# Shaping a nanobody against a YCII-related domain

The starting design is a 121-residue nanobody modelled against a helix of its target, a YCII-related domain-containing protein.

Target sequence: MATFAVTYAYAANSSAGRDEHRPRHVEFLQEQFDGGTLVKSGPFGPEEDPGALLIIEADSKADVEALMNQDPFYLNGLVEQRSIRQWNVFFGADAAAATTRN

Starting nanobody: EVQLVESGGGLVQPGGSLRLSCAASGFTFSGYTMAWYRQAPGKGRELVAGISPGGITNYADSVKGRFTISRDNAKNTLYLQMNSLRPEDTAVYYCAAFGYDGGSEYWGLHWGQGTLVTVSS

Computed backbone of the complex, before any changes:
């Protein structure tokens, strides 16, 4: 089980499409959050280029790719560029909990 | 502060109808995508219906033809008309509001406290 940082850069002129598909996008994310796979997520702030960060726990990058391919935003062409990178947490609640486990 | 207050839930017989309302305040209602979700005991929260600022609607397959989502921007109110109710529609129903990503003055994901709908003979 590892932690991955997933970023989206949204496609140009995708705002209306994202509005249309957002309820199914949130349903997808809620399911992953309830199951523990999604740790946290949110869009970047209004001064940034449109996009989002998602923190995912999975066994491999390939598992993250397969999961995130099912996101309604991705399926409907609303994500221009997606990155998936393994992320090692040294500071944060997750790091503190992992440290105390052993 | 953003507030979403659901009402209209209750006990109804199979085949019956209910109309849910969600009164919204604290944001520019007309600019938000709005939705109804539901959560049955022991299950995850699932989408029932959504409506964009432009009025584009989406429905879960299980409710198509029976439920109708609508919004009244003048009253800052979201509605769900539920017809031909079935026992499997029993759940807590939640109103949700979604702000625009990037460049939007009103950003956020907001949930109401829920209203219980029980469909039982």
């Amino acid at each position: 089980m590892a932690t991955f940082a997933v970023t989206y850069a949204y496609a140009a002129n995708s705002s209306a499409g994202r509005d249309e598909h957002r309820p199914r996008h949130v349903e997808f994310l809620q399911e992953q959050f309830d199951g523990g796979t999604l740790v946290k997520s949110g869009p970047f702030g209004p001064e940034e280029d449109p996009g989002a960060l998602l923190i995912i726990e999975a066994d491999s990058k390939a598992d993250v790719e397969a999961l995130m391919n099912q996101d309604p935003f991705y399926l409907n062409g609303l994500v221009e560029q997606r990155s998936i990178r393994q992320w090692n947490v040294f500071f944060g609640a997750d790091a503190a909990a992992a440290t105390t486990r052993n | 502060e953003v507030q979403l207050v659901e009402s209209g839930g209750g006990l109804v017989q199979p085949g019956g109808s209910l109309r849910l309302s969600c009164a919204a305040s604290g944001f520019t209602f007309s600019g938000y995508t709005m939705a109804w979700y539901r959560q049955a005991p022991g299950k995850g929260r699932e989408l029932v219906a959504g409506i964009s600022p432009g009025g584009i609607t989406n429905y879960a397959d299980s409710v198509k033809g029976r439920f109708t989502i609508s919004r009244d921007n003048a009253k800052n109110t979201l509605y769900l008309q539920m017809n031909s109710l079935r026992p499997e529609d029993t759940a807590v129903y939640y109103c949700a509001a979604f702000g625009y990503d990037g460049g939007s003055e009103y950003w956020g994901l907001h949930w109401g406290q829920g209203t219980l709908v029980t469909v039982s003979s």

Every structure and binding effect here is computed, and none is measured. Residues are numbered sequentially along each chain, without an antibody scheme.

The nanobody gathers T33 and A35 of CDR1, with framework residues Y37 and L47, around target P23. CDR2 lies along target D19, E20 and R24, while CDR3 reaches target R18, R22, V26 and P43. Each mutant is made from the best design so far, called the parent sequence, and compared with it.

## G99K+D101Y+G103L+W107M

Does G99K+D101Y+G103L+W107M outperform the parent sequence at binding? No, it is predicted to underperform badly.

In the parent's CDR3, D101 forms salt bridges with target R18 and R22, W107 rests on target P43, and both glycines graze the surface. The mutant cannot be placed reliably. Losing the acid while adding a lysine near arginines is a plausible cause, though no substitution is isolated.

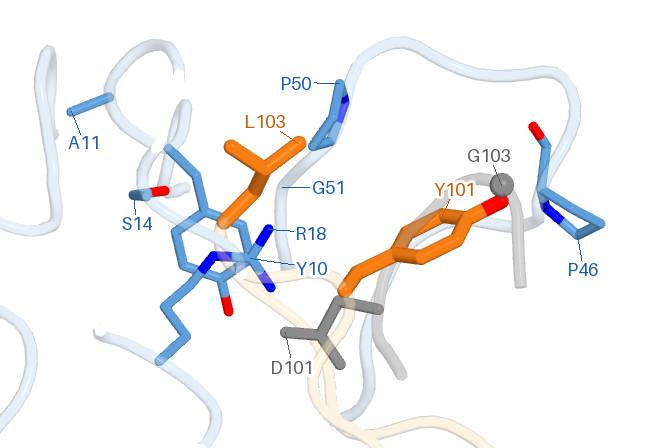
G103L and D101Y are overlaid on the parent's pose near target R18 and P46, with old side chains gray, new ones orange and target residues blue. Here and below, any dashes link polar atoms that lie close in one sampled model; the text counts only contacts that most of the models share.

## N58Y+F98V+W107L

Would N58Y+F98V+W107L bind more weakly than the parent, or more strongly? Much more weakly, the prediction says.

CDR2's N58 hydrogen-bonds to the backbone of target E20, while CDR3's F98 covers target R22 and V26. No dependable pose emerges for the mutant. Shrinking two aromatic side chains may remove too much packing surface.

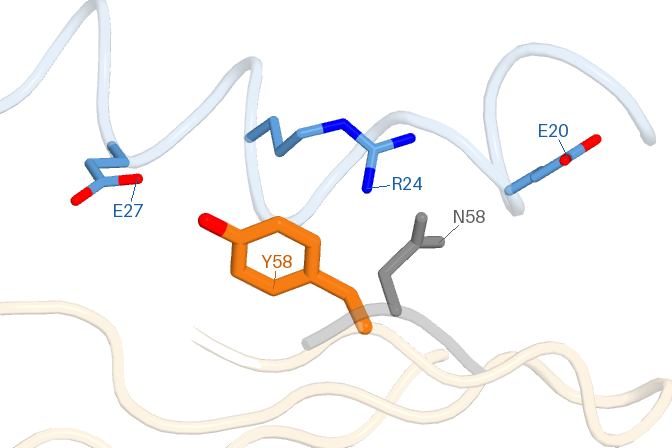
N58Y appears beside target E20, R24 and E27.

## A35I+F98M+D101Q+G102Y

How does A35I+F98M+D101Q+G102Y compare with the parent in affinity? It is predicted to fall far short.

With its placement uncertain, we can reason only from the parent. Isoleucine may crowd target P23 where the small A35 fits, methionine lacks F98's flat ring, and glutamine cannot reproduce D101's salt bridges.

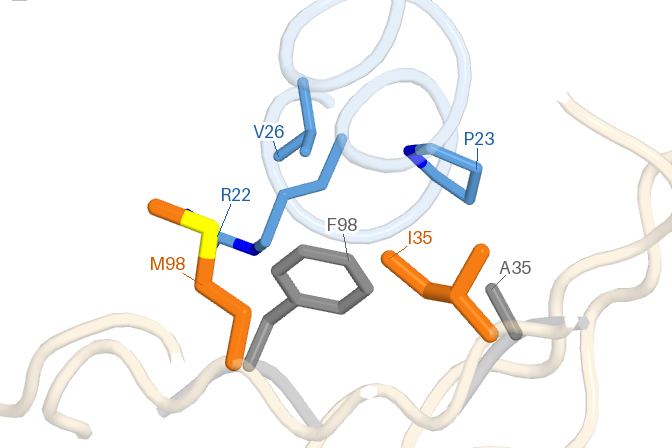
F98M and A35I are shown with target R22, P23 and V26.

## A35I+Y59F+F98Y+D101M

Where does A35I+Y59F+F98Y+D101M land relative to the parent? Far below it in predicted binding.

Again there is no trustworthy pose. CDR2's Y59 bonds to target R24 through its own backbone, which phenylalanine could preserve. Suspicion falls more on the bulk at binder position 35 and the lost charge at 101, both shared with the previous mutant.

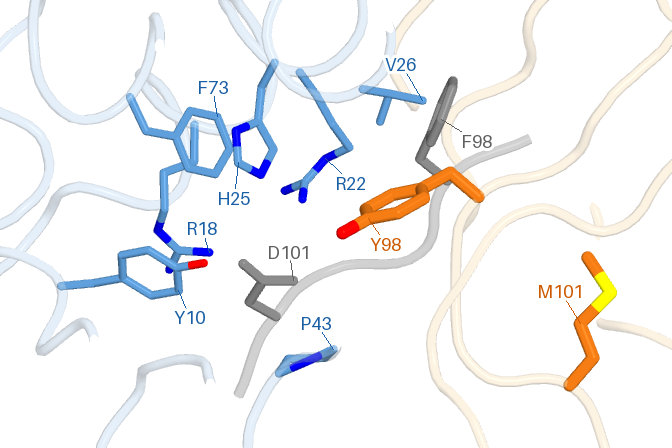
F98Y and D101M appear among target R18, R22, V26 and P43.

## G102D

Is binding enhanced by G102D? No, predicted binding is essentially unaltered, and the parent stays.

G102 in CDR3 only brushes target P46, and the aspartate finds no lasting partner. An extra acid apparently offers little unless it reaches a positive charge.

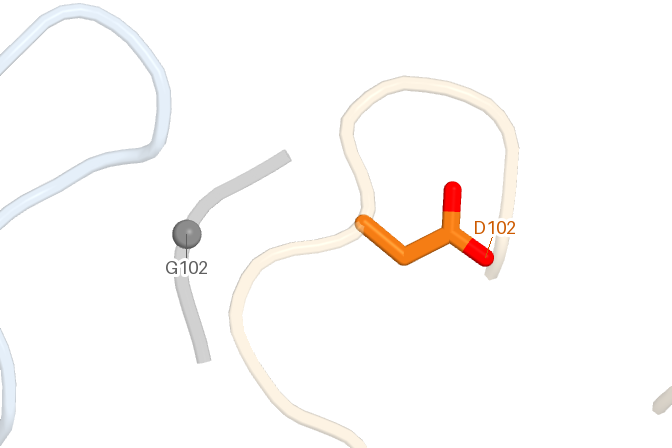
G102D is shown with the parent overlaid on the new pose and no target residue near enough to draw.

## Y100W

Does Y100W outperform the parent? No, they are predicted to perform alike, so tyrosine remains.

This CDR3 tyrosine skims target S15, while tryptophan skims target D19 and R22. Neither packs firmly, which may explain why the larger ring gains nothing.

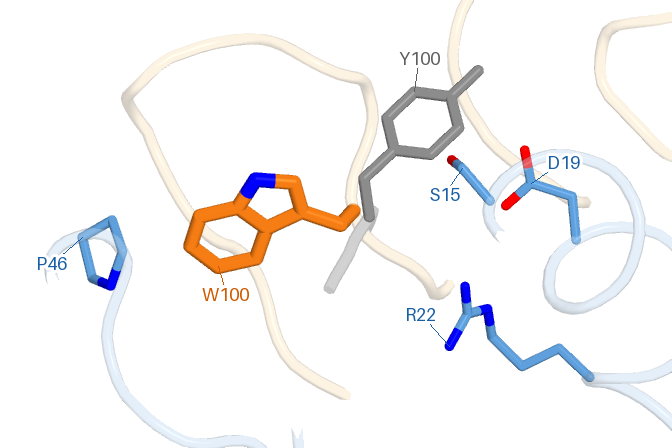
Y100W is drawn with target S15, D19, R22 and P46.

## Y59I+F98H+Y100H

Would Y59I+F98H+Y100H bind more weakly or more strongly? More weakly, by prediction.

I59 loses the backbone hydrogen bond to target R24. H98 still lies against target R22 and V26 and also meets P23, while H100 only grazes target R22. The missing bond, or a more polar ring against valine, could account for the decline.

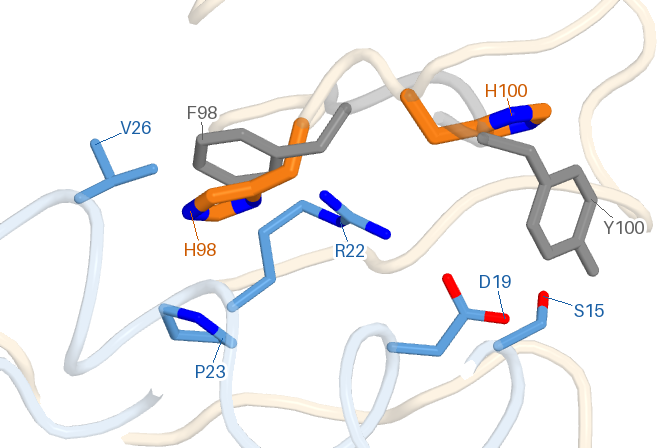
F98H and Y100H appear near target R22, P23 and V26.

## N58D+S104T+W107F

How does the affinity of N58D+S104T+W107F compare with the parent's? It is predicted to be higher, and this mutant becomes the parent sequence.

Binder position 58 trades its hydrogen bond to the backbone of target E20 for packing and a salt bridge with target R24. T104 and F107 hold no steady contacts, but the binder's Y100 now settles against target R22 and P43. The new charge pair is an attractive explanation, although the CDR3 changes may contribute.

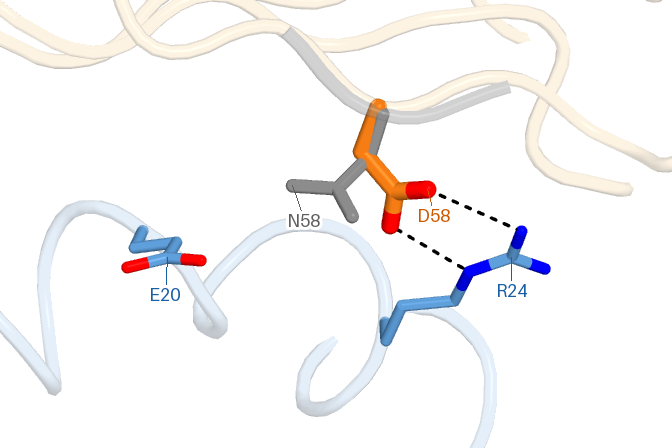
N58D is shown with target E20 and R24.

## S52Y+I56K+D101E+G102S

Where does S52Y+I56K+D101E+G102S land against this parent? Below it in computed binding.

In CDR2, Y52 meets target E20 instead of D19, and K56 adds a salt bridge to that glutamate. However, E101 loses the bridges to target R18 and R22, binder T33 and P53 lose contacts with target D19, and D58 packs less against target R24. One new charge pair seemingly cannot repay these losses.

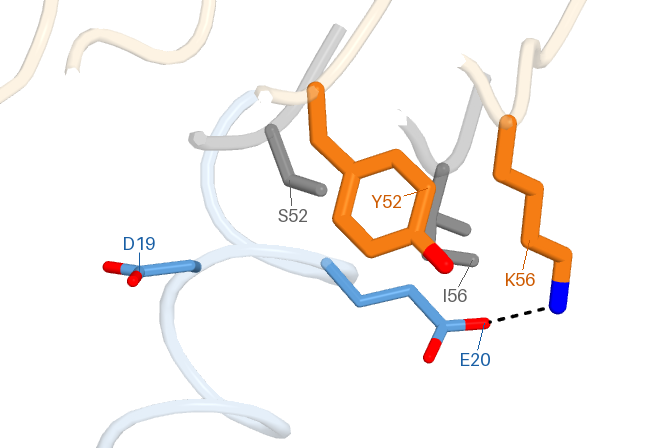
S52Y and I56K appear beside target D19 and E20.

## G50R+D58S+D101T+G102K

Does G50R+D58S+D101T+G102K enhance binding? No, predicted binding is greatly diminished.

The mutant has no convincing placement. It removes the acids paired with target R18, R22 and R24 and adds two positive charges, probably a poor match for those arginines.

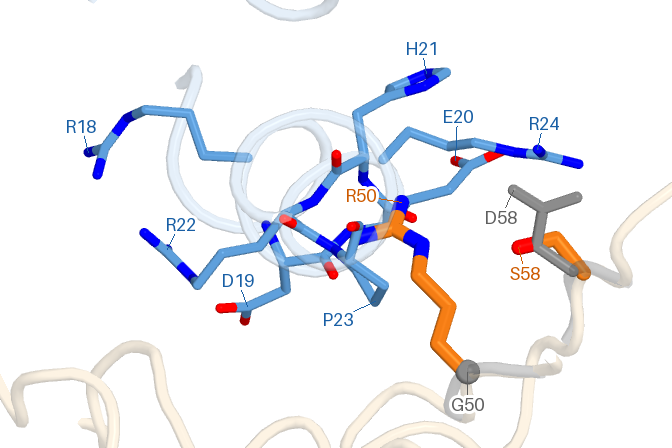
G50R and D58S are overlaid on the parent's pose near target R22, P23 and R24.

## S52T

Does S52T outperform the parent? Yes, it is predicted to bind better, and it is carried forward.

Serine at this CDR2 position contacts target D19, whereas threonine reaches both D19 and E20. Its added methyl group probably improves the fit while keeping the hydroxyl, even though the binder's P53 eases away from target D19.

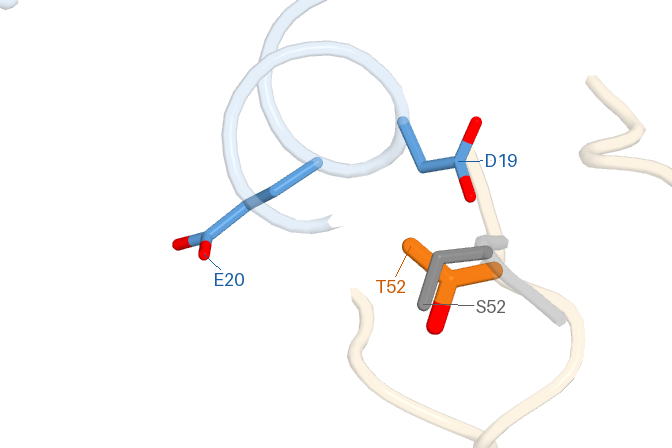
S52T is drawn with target D19 and E20.

## T33G+D101W+Y106I

Would T33G+D101W+Y106I weaken binding or strengthen it? It is expected to weaken it greatly.

Glycine removes T33's packing against target P23. W101 gains contacts with target P43, G45 and P46, where the parent's D101 now only grazes target R22. Binder position 106 stays disengaged. The new packing apparently cannot offset a gap beside the helix's proline, the lost acid, or both.

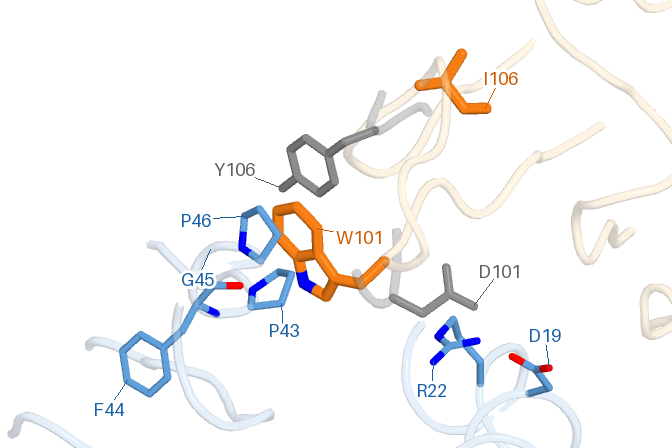
D101W and Y106I appear with target R22, P43, G45 and P46.

## P53S+G103S+T104R+L109Q

How does P53S+G103S+T104R+L109Q compare in affinity? It is predicted to outperform the parent sequence, and replaces it.

The substituted residues' own contacts do not explain this. S53 and S103 make no lasting contact, R104 brushes target P46, and Q109 touches target V26 less than leucine does. Elsewhere, binder F107 now leans on target R22 and framework W111 on target V26, while F98 leaves target P23. The benefit may come indirectly, through a resettled CDR3.

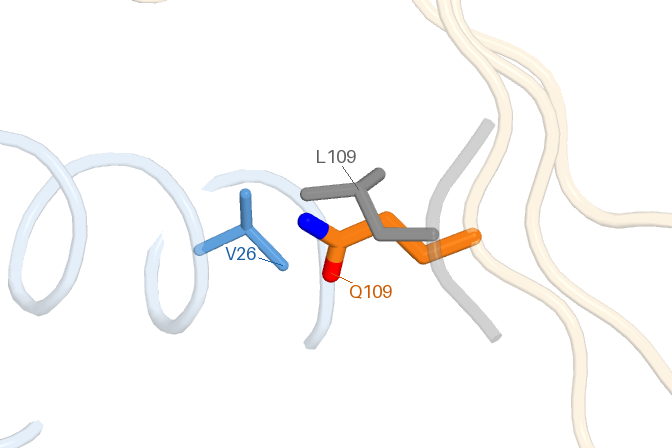
L109Q is shown beside target V26.

## T52R+D58K+E105W+F107M

Where does T52R+D58K+E105W+F107M land relative to the parent? Far below it in modelled binding.

No reliable pose results. In the parent, these four residues contact target E20, R24, P46 and R22, respectively. D58K could turn a salt bridge into repulsion, but any of the four may contribute.

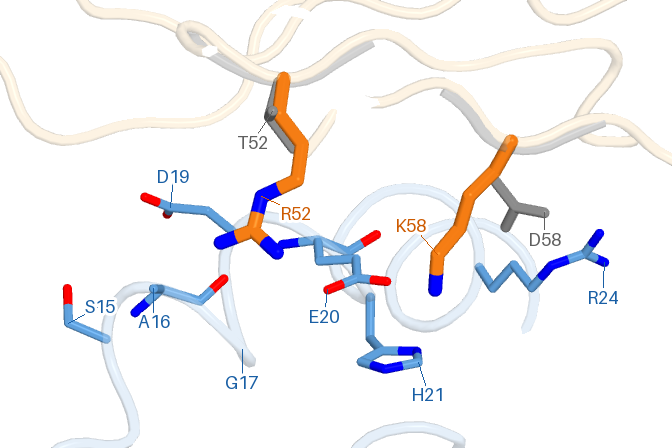
T52R and D58K are overlaid on the parent's pose near target D19, E20 and R24.

## G50R

Is binding enhanced by G50R alone? No, it is predicted to drop sharply.

G50 in CDR2 sits just within reach of target P23, and the mutant finds no settled position. There is probably no room for arginine, so even a lightly contacting glycine can matter by being small.

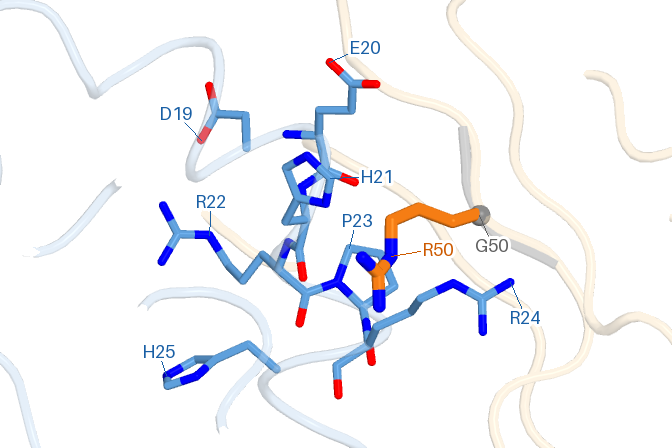
G50R is overlaid on the parent's pose near target E20, P23 and R24.

## E105G

Does E105G outperform the parent? No, its predicted binding is far poorer.

E105 in CDR3 lies against target P46, and with glycine the complex becomes uncertain. The substitution removes that packing surface and a negative charge, and may also loosen the loop. These effects cannot be separated here.

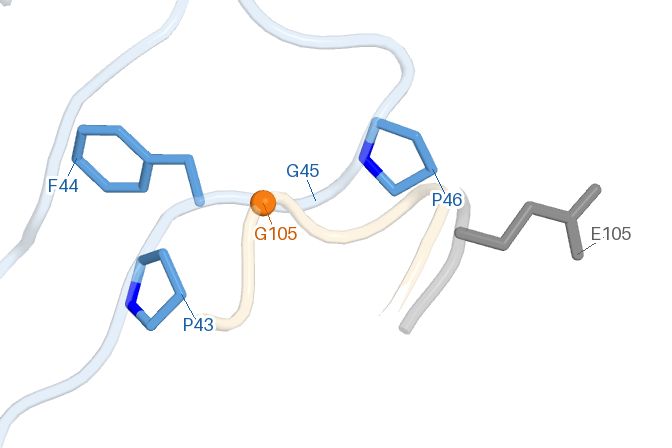
E105G is overlaid on the parent's pose near target P43, F44, G45 and P46.

## What this target asks of a binder

The best design carries S52T+P53S+N58D+G103S+S104R+W107F+L109Q. It has a confidently modelled interface and is predicted to bind far better than the start.

Final nanobody: EVQLVESGGGLVQPGGSLRLSCAASGFTFSGYTMAWYRQAPGKGRELVAGITSGGITDYADSVKGRFTISRDNAKNTLYLQMNSLRPEDTAVYYCAAFGYDGSREYFGQHWGQGTLVTVSS

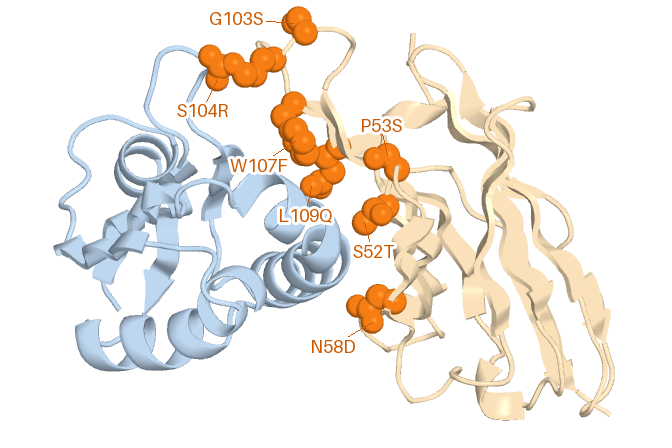
The final complex shows the target in pale blue and the binder in pale orange, with side chains that differ from the start as orange spheres.

The predictions favor a close fit around target P23, built from binder T33, Y37 and L47, with small residues at 35 and 50. In CDR2, they favor T52 and I56 against target E20, and an acid at 58 joining Y59's backbone to hold target R24. Aromatic binder residues F98, F107 and W111 cover target R22 and V26, while E105 reaches target P46.

They disfavor arginine at binder position 50 and glycine at 105, each tested alone. Mutants replacing T33, A35, F98 or D101 also fare worse, though always alongside other substitutions. Avoid crowding the target's helix, stripping away aromatic cover or removing acids near its arginines.